A tyrosine lay among the leucines, valines and isoleucines of the binding site, on a strand of a gliding motility-associated C-terminal domain-containing protein from Sporocytophaga sp. The binder was a nanobody of 122 residues. All structures and outcomes here were computed, and none was tested by experiment.

Target sequence, possibly a single domain: ILTNLEGGLVFKPSNPAPNNVFKITVPNLSNTKLEVLNASGVTVYPESTFLQWDGKDTNGEACANGTYRFNIKVNGTVIYQGQLILKRM

Starting nanobody: EVQLQASGGGLVQAGGSLRLSCAASGSGSFGPVWAWYRQSPGKERELVAKSIVTRKEYADSVKGRFTISNDAAKNTVDLQMNSLKPEDTAVYYCNALRFVPTGGELTGEEVWGQGTQVTVSS

Predicted structure:
Amino acid sequence: ILTNLEGGLVFKPSNPAPNNVFKITVPNLSNTKLEVLNASGVTVYPESTFLQWDGKDTNGEACANGTYRFNIKVNGTVIYQGQLILKRM
Amino acid sequence: EVQLQASGGGLVQAGGSLRLSCAASGSGSFGPVWAWYRQSPGKERELVAKSIVTRKEYADSVKGRFTISNDAAKNTVDLQMNSLKPEDTAVYYCNALRFVPTGGELTGEEVWGQGTQVTVSS
Repeated sequence: ILTNLEGGLVFKPSNPAPNNVFKITVPNLSNTKLEVLNASGVTVYPESTFLQWDGKDTNGEACANGTYRFNIKVNGTVIYQGQLILKRM
Repeated sequence: EVQLQASGGGLVQAGGSLRLSCAASGSGSFGPVWAWYRQSPGKERELVAKSIVTRKEYADSVKGRFTISNDAAKNTVDLQMNSLKPEDTAVYYCNALRFVPTGGELTGEEVWGQGTQVTVSS
């Protein structure tokens, strides 16, 4: 499993498109899903084949600035785990 | 520049075996998605085997004869080819998925290696 646990990904929901979302591109793999969790391990973006996250939780509310974790899954198998920084400034 | 290099090809009689190996040059981690492809003269490149973490997928023409394996610590993938047939003659290429983080985007890209020739004589 590939990881970037020390970060390296930052997105800014207050910026204009396209920099206002976290986006993943994965070639030649079907059924690829993204899920995002907060620092406490609570899911804020349930797994989805829509490989973008706008920084809103399951209620549509803006998530707080900070560090989030994400998984990329293929047919239920995690192929990548990472950290993501949300910054609304 | 990061590249993959396939090796282990050669000339072998039908019924024989070869083990191909693929290693990354340069820094970085590759996988957990690895693949082997092959291309015969006058034909399009075809998928032979794919490894997705623990799941292995094979072309029908090689099932039971070929085995893909990978070693994440060594950043390598191998293809064990048994019961070789003249129809297996081709240039064999390895391929891996690499993720590149940039700003708010994570880009998965395929990285290809130079091929290694396998020739199976009757």

Numbering is sequential along each chain, not by an antibody scheme, and all edits were to the binder.

The tyrosine was target Y80, and the binder's CDR3 met it through F99 and L106. That loop also ran alongside the target strand carrying K23 and T25, hydrogen-bonding backbone to backbone. CDR1 touched target L2, L29 and I79, while CDR2 reached target V74, N75, T77 and I79. This design was the first running best.

## Variant 1

L97G+F99L+G108Y, all in CDR3, was predicted to diminish binding sharply, and no reliable complex emerged. Binder L97 had rested on target P27, F99 had sat among target L2, V26, I72, I79 and Y80, and G108 had bonded to the backbone of target T25. Shrinking hydrophobic side chains and crowding the strand pairing were both plausible causes.

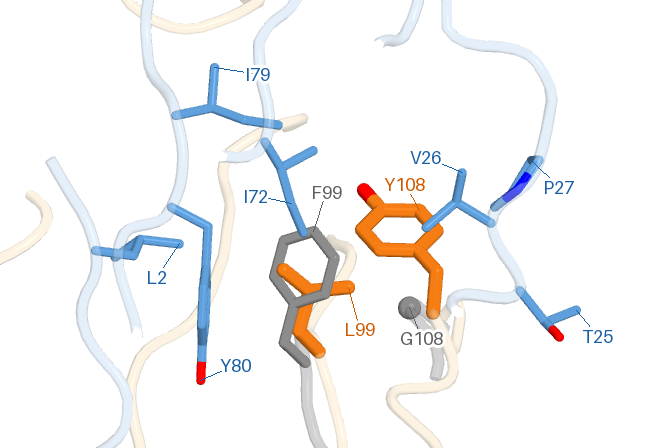
F99L and G108Y near target T25, V26, I72 and Y80, with old side chains in gray, new ones in orange and target residues in blue. These views use one predicted model apiece and draw its polar contacts as dashes; the text follows the consensus of the predictions, so the two can differ.

## Variant 2

G103A+L106F was far inferior by the score and could not be placed with confidence. Binder G103 had made a backbone hydrogen bond to target V10. L106 had nestled against target L9, F70 and Y80 while its backbone paired with target K23 and T25. A rigid ring may have fitted that space poorly, though the alanine could also have disturbed the loop.

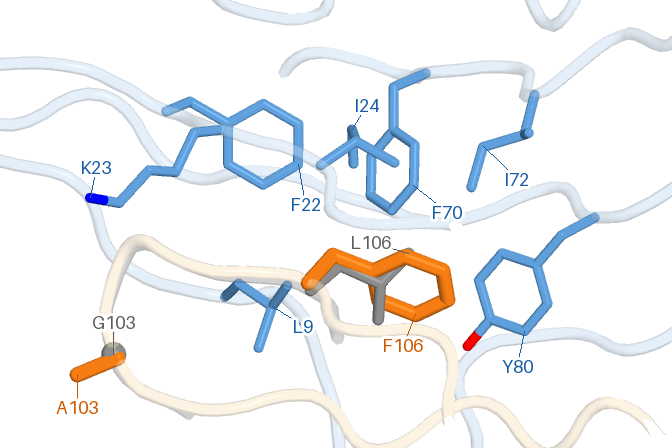
L106F and G103A with target L9, K23, F70 and Y80.

## Variant 3

L97M+P101L was predicted to bind worse. Methionine extended the reach of binder position 97 from target P27 to V26 and L29, and leucine kept the proline's contact with target L9. Binder E105 gained a hydrogen bond to target T25, but G103 and G104 lost theirs to target V10, and R55 left target N75. The proline may have helped shape the tip of CDR3.

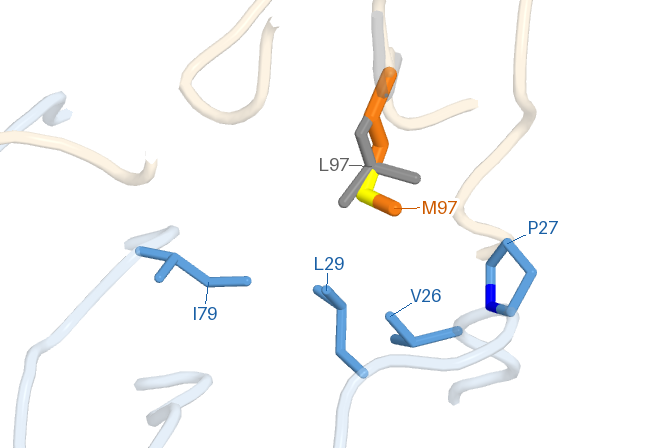
L97M with target V26, P27 and L29.

## Variant 4

F30I+P32I was predicted to be harmless, with no clear gain either. In CDR1, position 30 only grazed target L2 before and after, and I32 lay against target I79 as the proline had. Binder F99 lost touch with target V26. These nonpolar swaps were not carried forward.

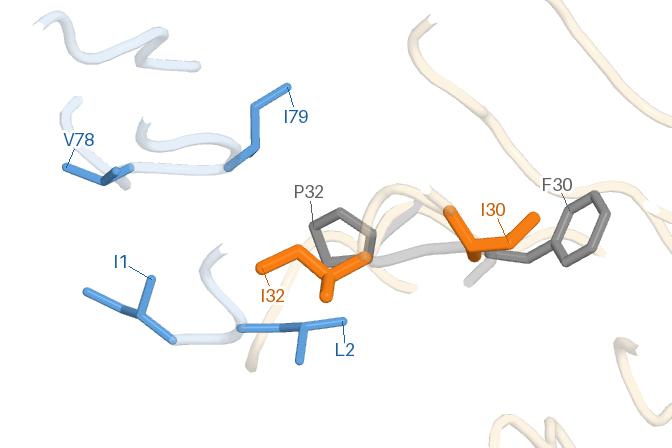
P32I and F30I beside target L2, V78 and I79.

## Variant 5

L106Y+G108Y was predicted to destabilize the complex severely, leaving its geometry uncertain. Both edits fell where CDR3 had paired with the backbone of target K23 and T25. Tyrosine probably needed more room than the leucine had beside target F70 and Y80, or than the glycine had along the strand.

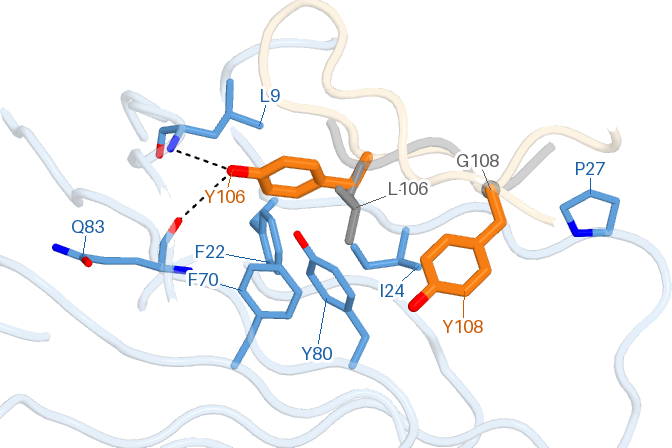
L106Y and G108Y with target L9, P27, F70 and Y80.

## Variant 6

With S29V+K50Y, the nanobody was predicted to bind much worse and found no dependable position. Binder S29 in CDR1 had leaned on target L2, and K50 in CDR2 had only brushed target N28. Such light contacts did not explain so large a loss.

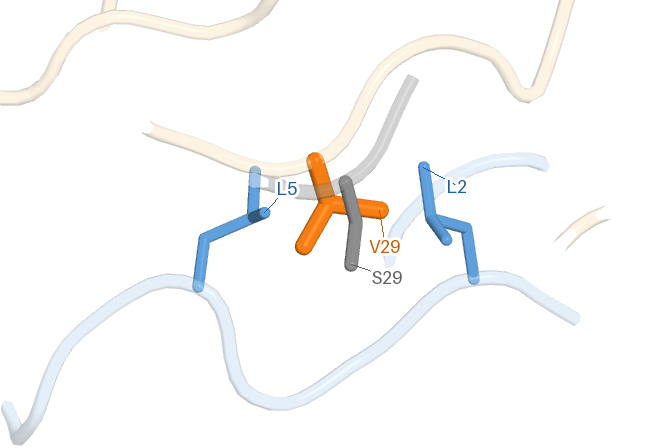
S29V near target L2 and L5.

## Variant 7

P32S+T107I was predicted to boost binding and became the running best. Serine kept the CDR1 contact with target I79 and added a hydrogen bond to its backbone. Binder V33 also reached target I79, while R55 drew away from target N75. In CDR3, position 107 skimmed target T25 before and after. The new bond was an attractive explanation, since proline has no hydrogen to donate, but neither edit was tested alone.

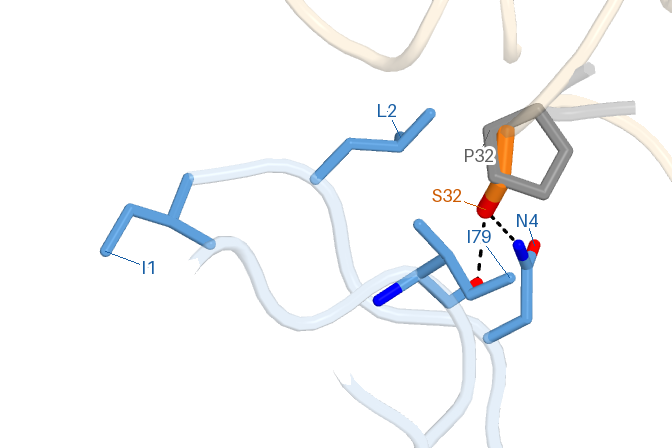
P32S with target L2, N4 and I79.

## Variant 8

By the score, G28L+S29Y+G108S was inferior to the new running best. In CDR1, position 28 lost its faint contact with target N4 and E6, while Y29 settled against target N4. S108 kept the backbone pairing with target T25, added a side-chain hydrogen bond to that backbone and touched target V26. A small residue could therefore be accommodated there, but the contacts did not account for the decline.

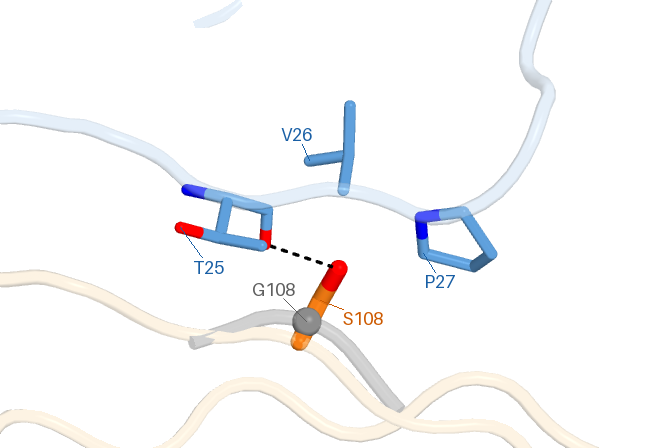
G108S beside target T25, V26 and P27.

## Variant 9

S32R+V53G+T102S was predicted to stabilize the complex, and it took over as the running best with I107 retained. Binder R32 lay against target L2 as well as I79, and the hydrogen bond to I79 now ran backbone to backbone. Arginine's long aliphatic stem may have suited these nonpolar neighbours. G53 in CDR2 gave up the valine's close contact with target T77 and I79, and S102 in CDR3 lost a marginal touch on target L9. The valine's contacts thus appeared dispensable, although the gain belonged to the edits as a set.

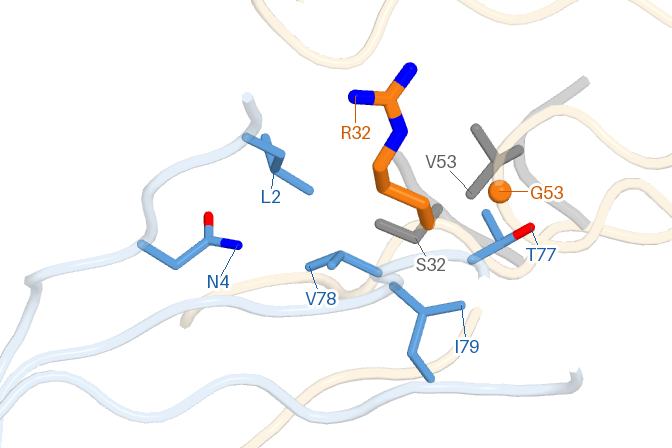
S32R and V53G with target L2, T77, V78 and I79.

## Variant 10

S29K+G31F+L97W was predicted to be very harmful. Binder S29 had by now come to rest on target Y80, and G31 had grazed target I79 and Y80, but neither replacement held a lasting contact. W97 spread from target P27 across V26, N28 and L29, while binder E110 lost its hydrogen bond to target N28. As in variant 3, wider coverage from position 97 came with a poorer prediction.

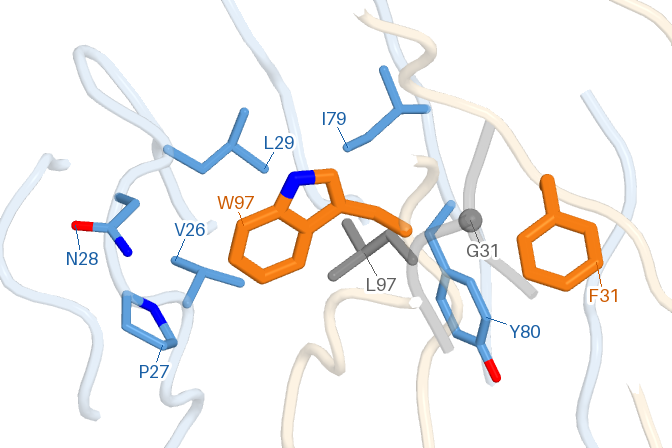
L97W and G31F with target P27, N28, L29, I79 and Y80.

## Variant 11

F30W+E110N left predicted binding essentially unchanged, so the running best stood. Binder position 30 stayed peripheral, brushing target T3 and Y80 in place of L2 and Y80. In CDR3, N110 lost the glutamate's hydrogen bond to target N28 and only skimmed target P27 and N28. That bond seemed to matter little, perhaps because water could take its place.

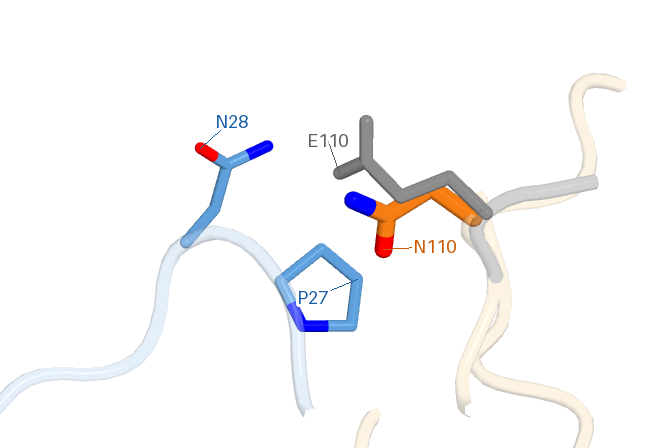
E110N beside target P27 and N28.

## Variant 12

A large drop in binding was predicted for S27D+R32S+L106E. Binder position 27 stayed clear of the target, and S32 kept the backbone bond to target I79 but lost target L2. E106 preserved the strand pairing and hydrogen-bonded to target Y80, exchanging contact with target L9 for F22 and I24 while staying beside F70. Burying a carboxylate among these nonpolar residues probably cost more than the bond returned, though undoing R32 may have contributed.

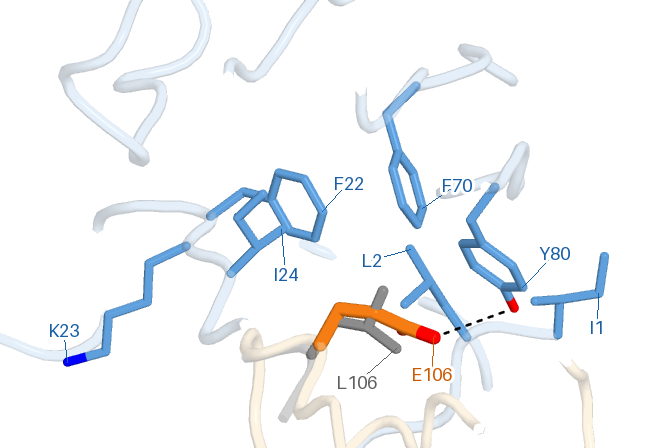
L106E among target F22, I24, F70 and Y80.

## Variant 13

S27P+S29F+F99D proved far inferior by the score, with no trustworthy placement. Binder S27 had been free of the target, S29 had touched target Y80, and F99 had lain among target V26, I72 and Y80. A short, charged aspartate was a likely mismatch for that hydrophobic patch, and the CDR1 edits may have added strain.

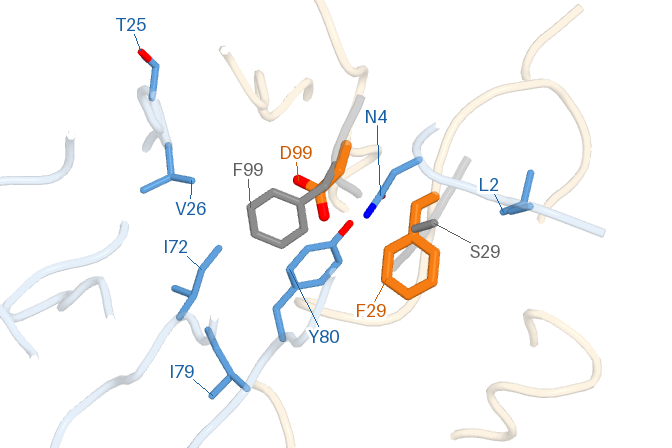
S29F and F99D with target L2, V26, I72 and Y80.

## Variant 14

G28S+L97M+G108K was predicted to bind far worse and yielded no convincing complex. Binder G28 had made no stable contact, and methionine in place of L97, beside target P27, had allowed a defined complex in variant 3. Suspicion therefore fell mainly on the lysine, a long charged chain where glycine had hugged the backbone of target T25.

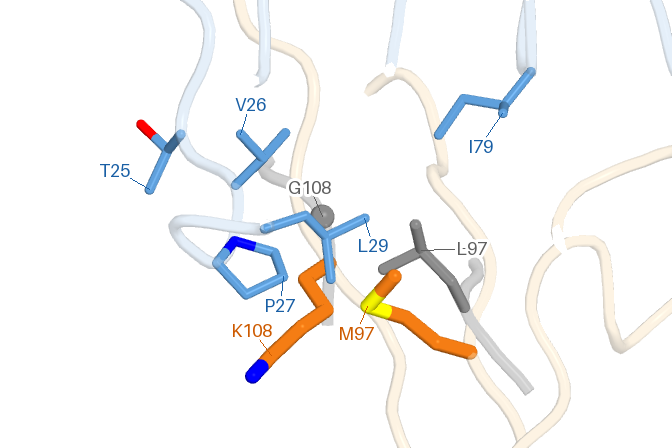
G108K and L97M near target T25, V26 and P27.

## Variant 15

S29Y+F30L+P101W was predicted to diminish binding. Binder Y29 added target L5 to its contact with Y80, L30 remained marginal, and the binder's own framework N75 met target L2. W101 touched target F22 as well as L9, while binder L106 lost target L9. The tryptophan may have unsettled the tip of CDR3, as the leucine seemed to in variant 3.

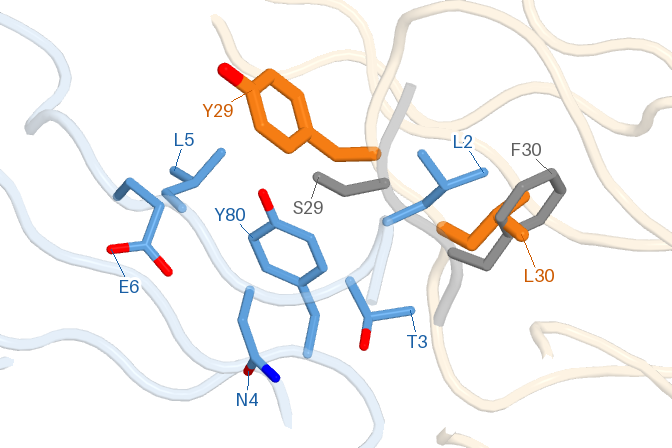
S29Y and F30L with target L2, T3, L5 and Y80.

## Variant 16

For L97M+F99R+I107G, the prediction was a strongly destabilized complex of uncertain structure. Binder L97 had touched target P27, and I107 had only grazed target T25. Arginine replaced the ring that had lain against target V26, I72 and Y80, and a positive charge probably suited that patch no better than a negative one. Glycine may also have loosened the paired stretch of CDR3.

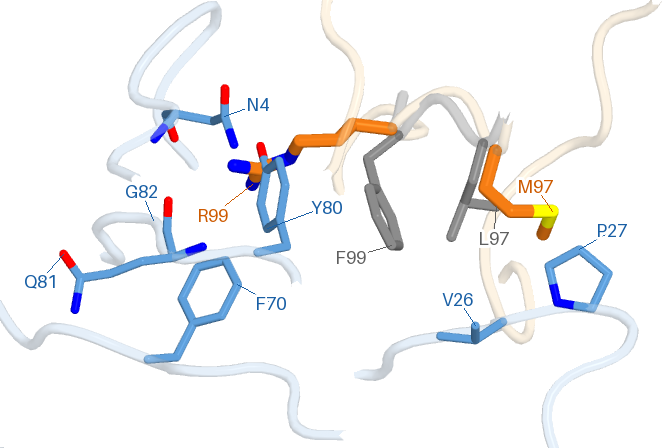
F99R and L97M, laid onto the earlier design's pose, with target V26, P27, F70 and Y80.

## Variant 17

G103D+G104L+G108T was predicted to be markedly harmful. Binder D103 merely brushed target V10. L104 reached target N19 and kept its backbone bond to target K23, while T108 bonded to target T25 and touched V26, much as serine had. Elsewhere, binder S29 left target Y80, V33 left target L29, and F99 traded target V26 for I79. Replacing the glycines may have changed the loop's shape enough to shift the whole nanobody.

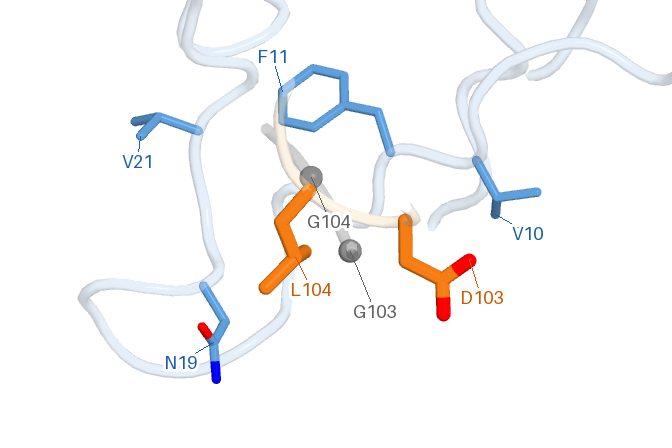
G104L and G103D with target V10, F11, N19 and V21.

## Variant 18

K50R+G108W+E110W was predicted to weaken binding greatly, and its position on the target was unresolved. Binder K50 had only skimmed target N28 and L29, and the bond from E110 to target N28 had looked expendable in variant 11. Tryptophan at position 108, against target T25, was the likeliest problem, since every variant with a large residue there had lacked a reliable complex.

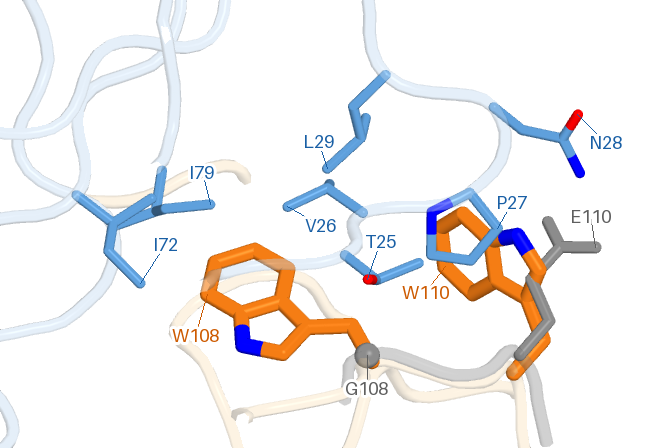
G108W and E110W near target T25, V26, P27 and N28.

## Variant 19

F30E+R55L+G104M was inferior by the score. Binder E30 moved closer to target L2, and L55 grazed target N75 as the arginine had. M104 kept its backbone bond to target K23 and reached target F11, K12 and N19. Binder F99 gained target I79, and L106 traded target L9 for F22, but S29 left target Y80 and R32 lost its backbone bond to target I79. The new contacts apparently did not repay the disturbance to CDR1.

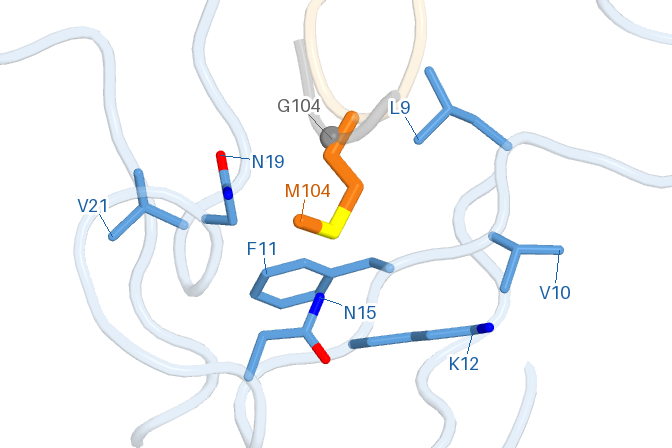
G104M with target F11, K12 and N19.

## The final design

Variant 9 was the best overall and was predicted to bind far better than the starting nanobody, with a confidently modelled interface. Its net edits were P32R+V53G+T102S+T107I.

Final sequence: EVQLQASGGGLVQAGGSLRLSCAASGSGSFGRVWAWYRQSPGKERELVAKSIGTRKEYADSVKGRFTISNDAAKNTVDLQMNSLKPEDTAVYYCNALRFVPSGGELIGEEVWGQGTQVTVSS

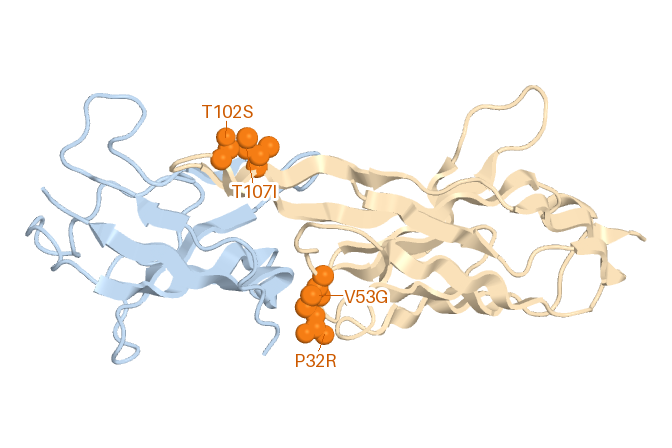
The final complex, with the target in pale blue, the binder in pale orange and the side chains that differ from the start as orange spheres.

## What the target wanted

The predictions favored a CDR3 paired along the target's strand, with binder G104, L106 and G108 bonding to the backbone of target K23 and T25. The hydrophobic core of the interface was an aromatic F99 against target V26, I72 and Y80 and an aliphatic L106 against target L9, F70 and Y80. Binder L97 on target P27 and P101 on target L9 flanked it. No variant that changed any of these positions improved, although the edits always came in groups.

In CDR1, the predictions favored a residue at position 32 that could hydrogen-bond to the backbone of target I79, with arginine also covering target L2. They favored keeping the small S29 beside target Y80. Binder positions 30, 53 and 110 showed some tolerance.

The changes to avoid, by these predictions, were charge at binder 99 or 106, a smaller side chain at 99, aromatic rings at 106, bulk at 108, and replacement of the glycines at 103 and 104. Larger side chains often touched more of the target while the design fared worse, so preserving the backbone pairing and the existing hydrophobic fit appeared to matter more than adding surface.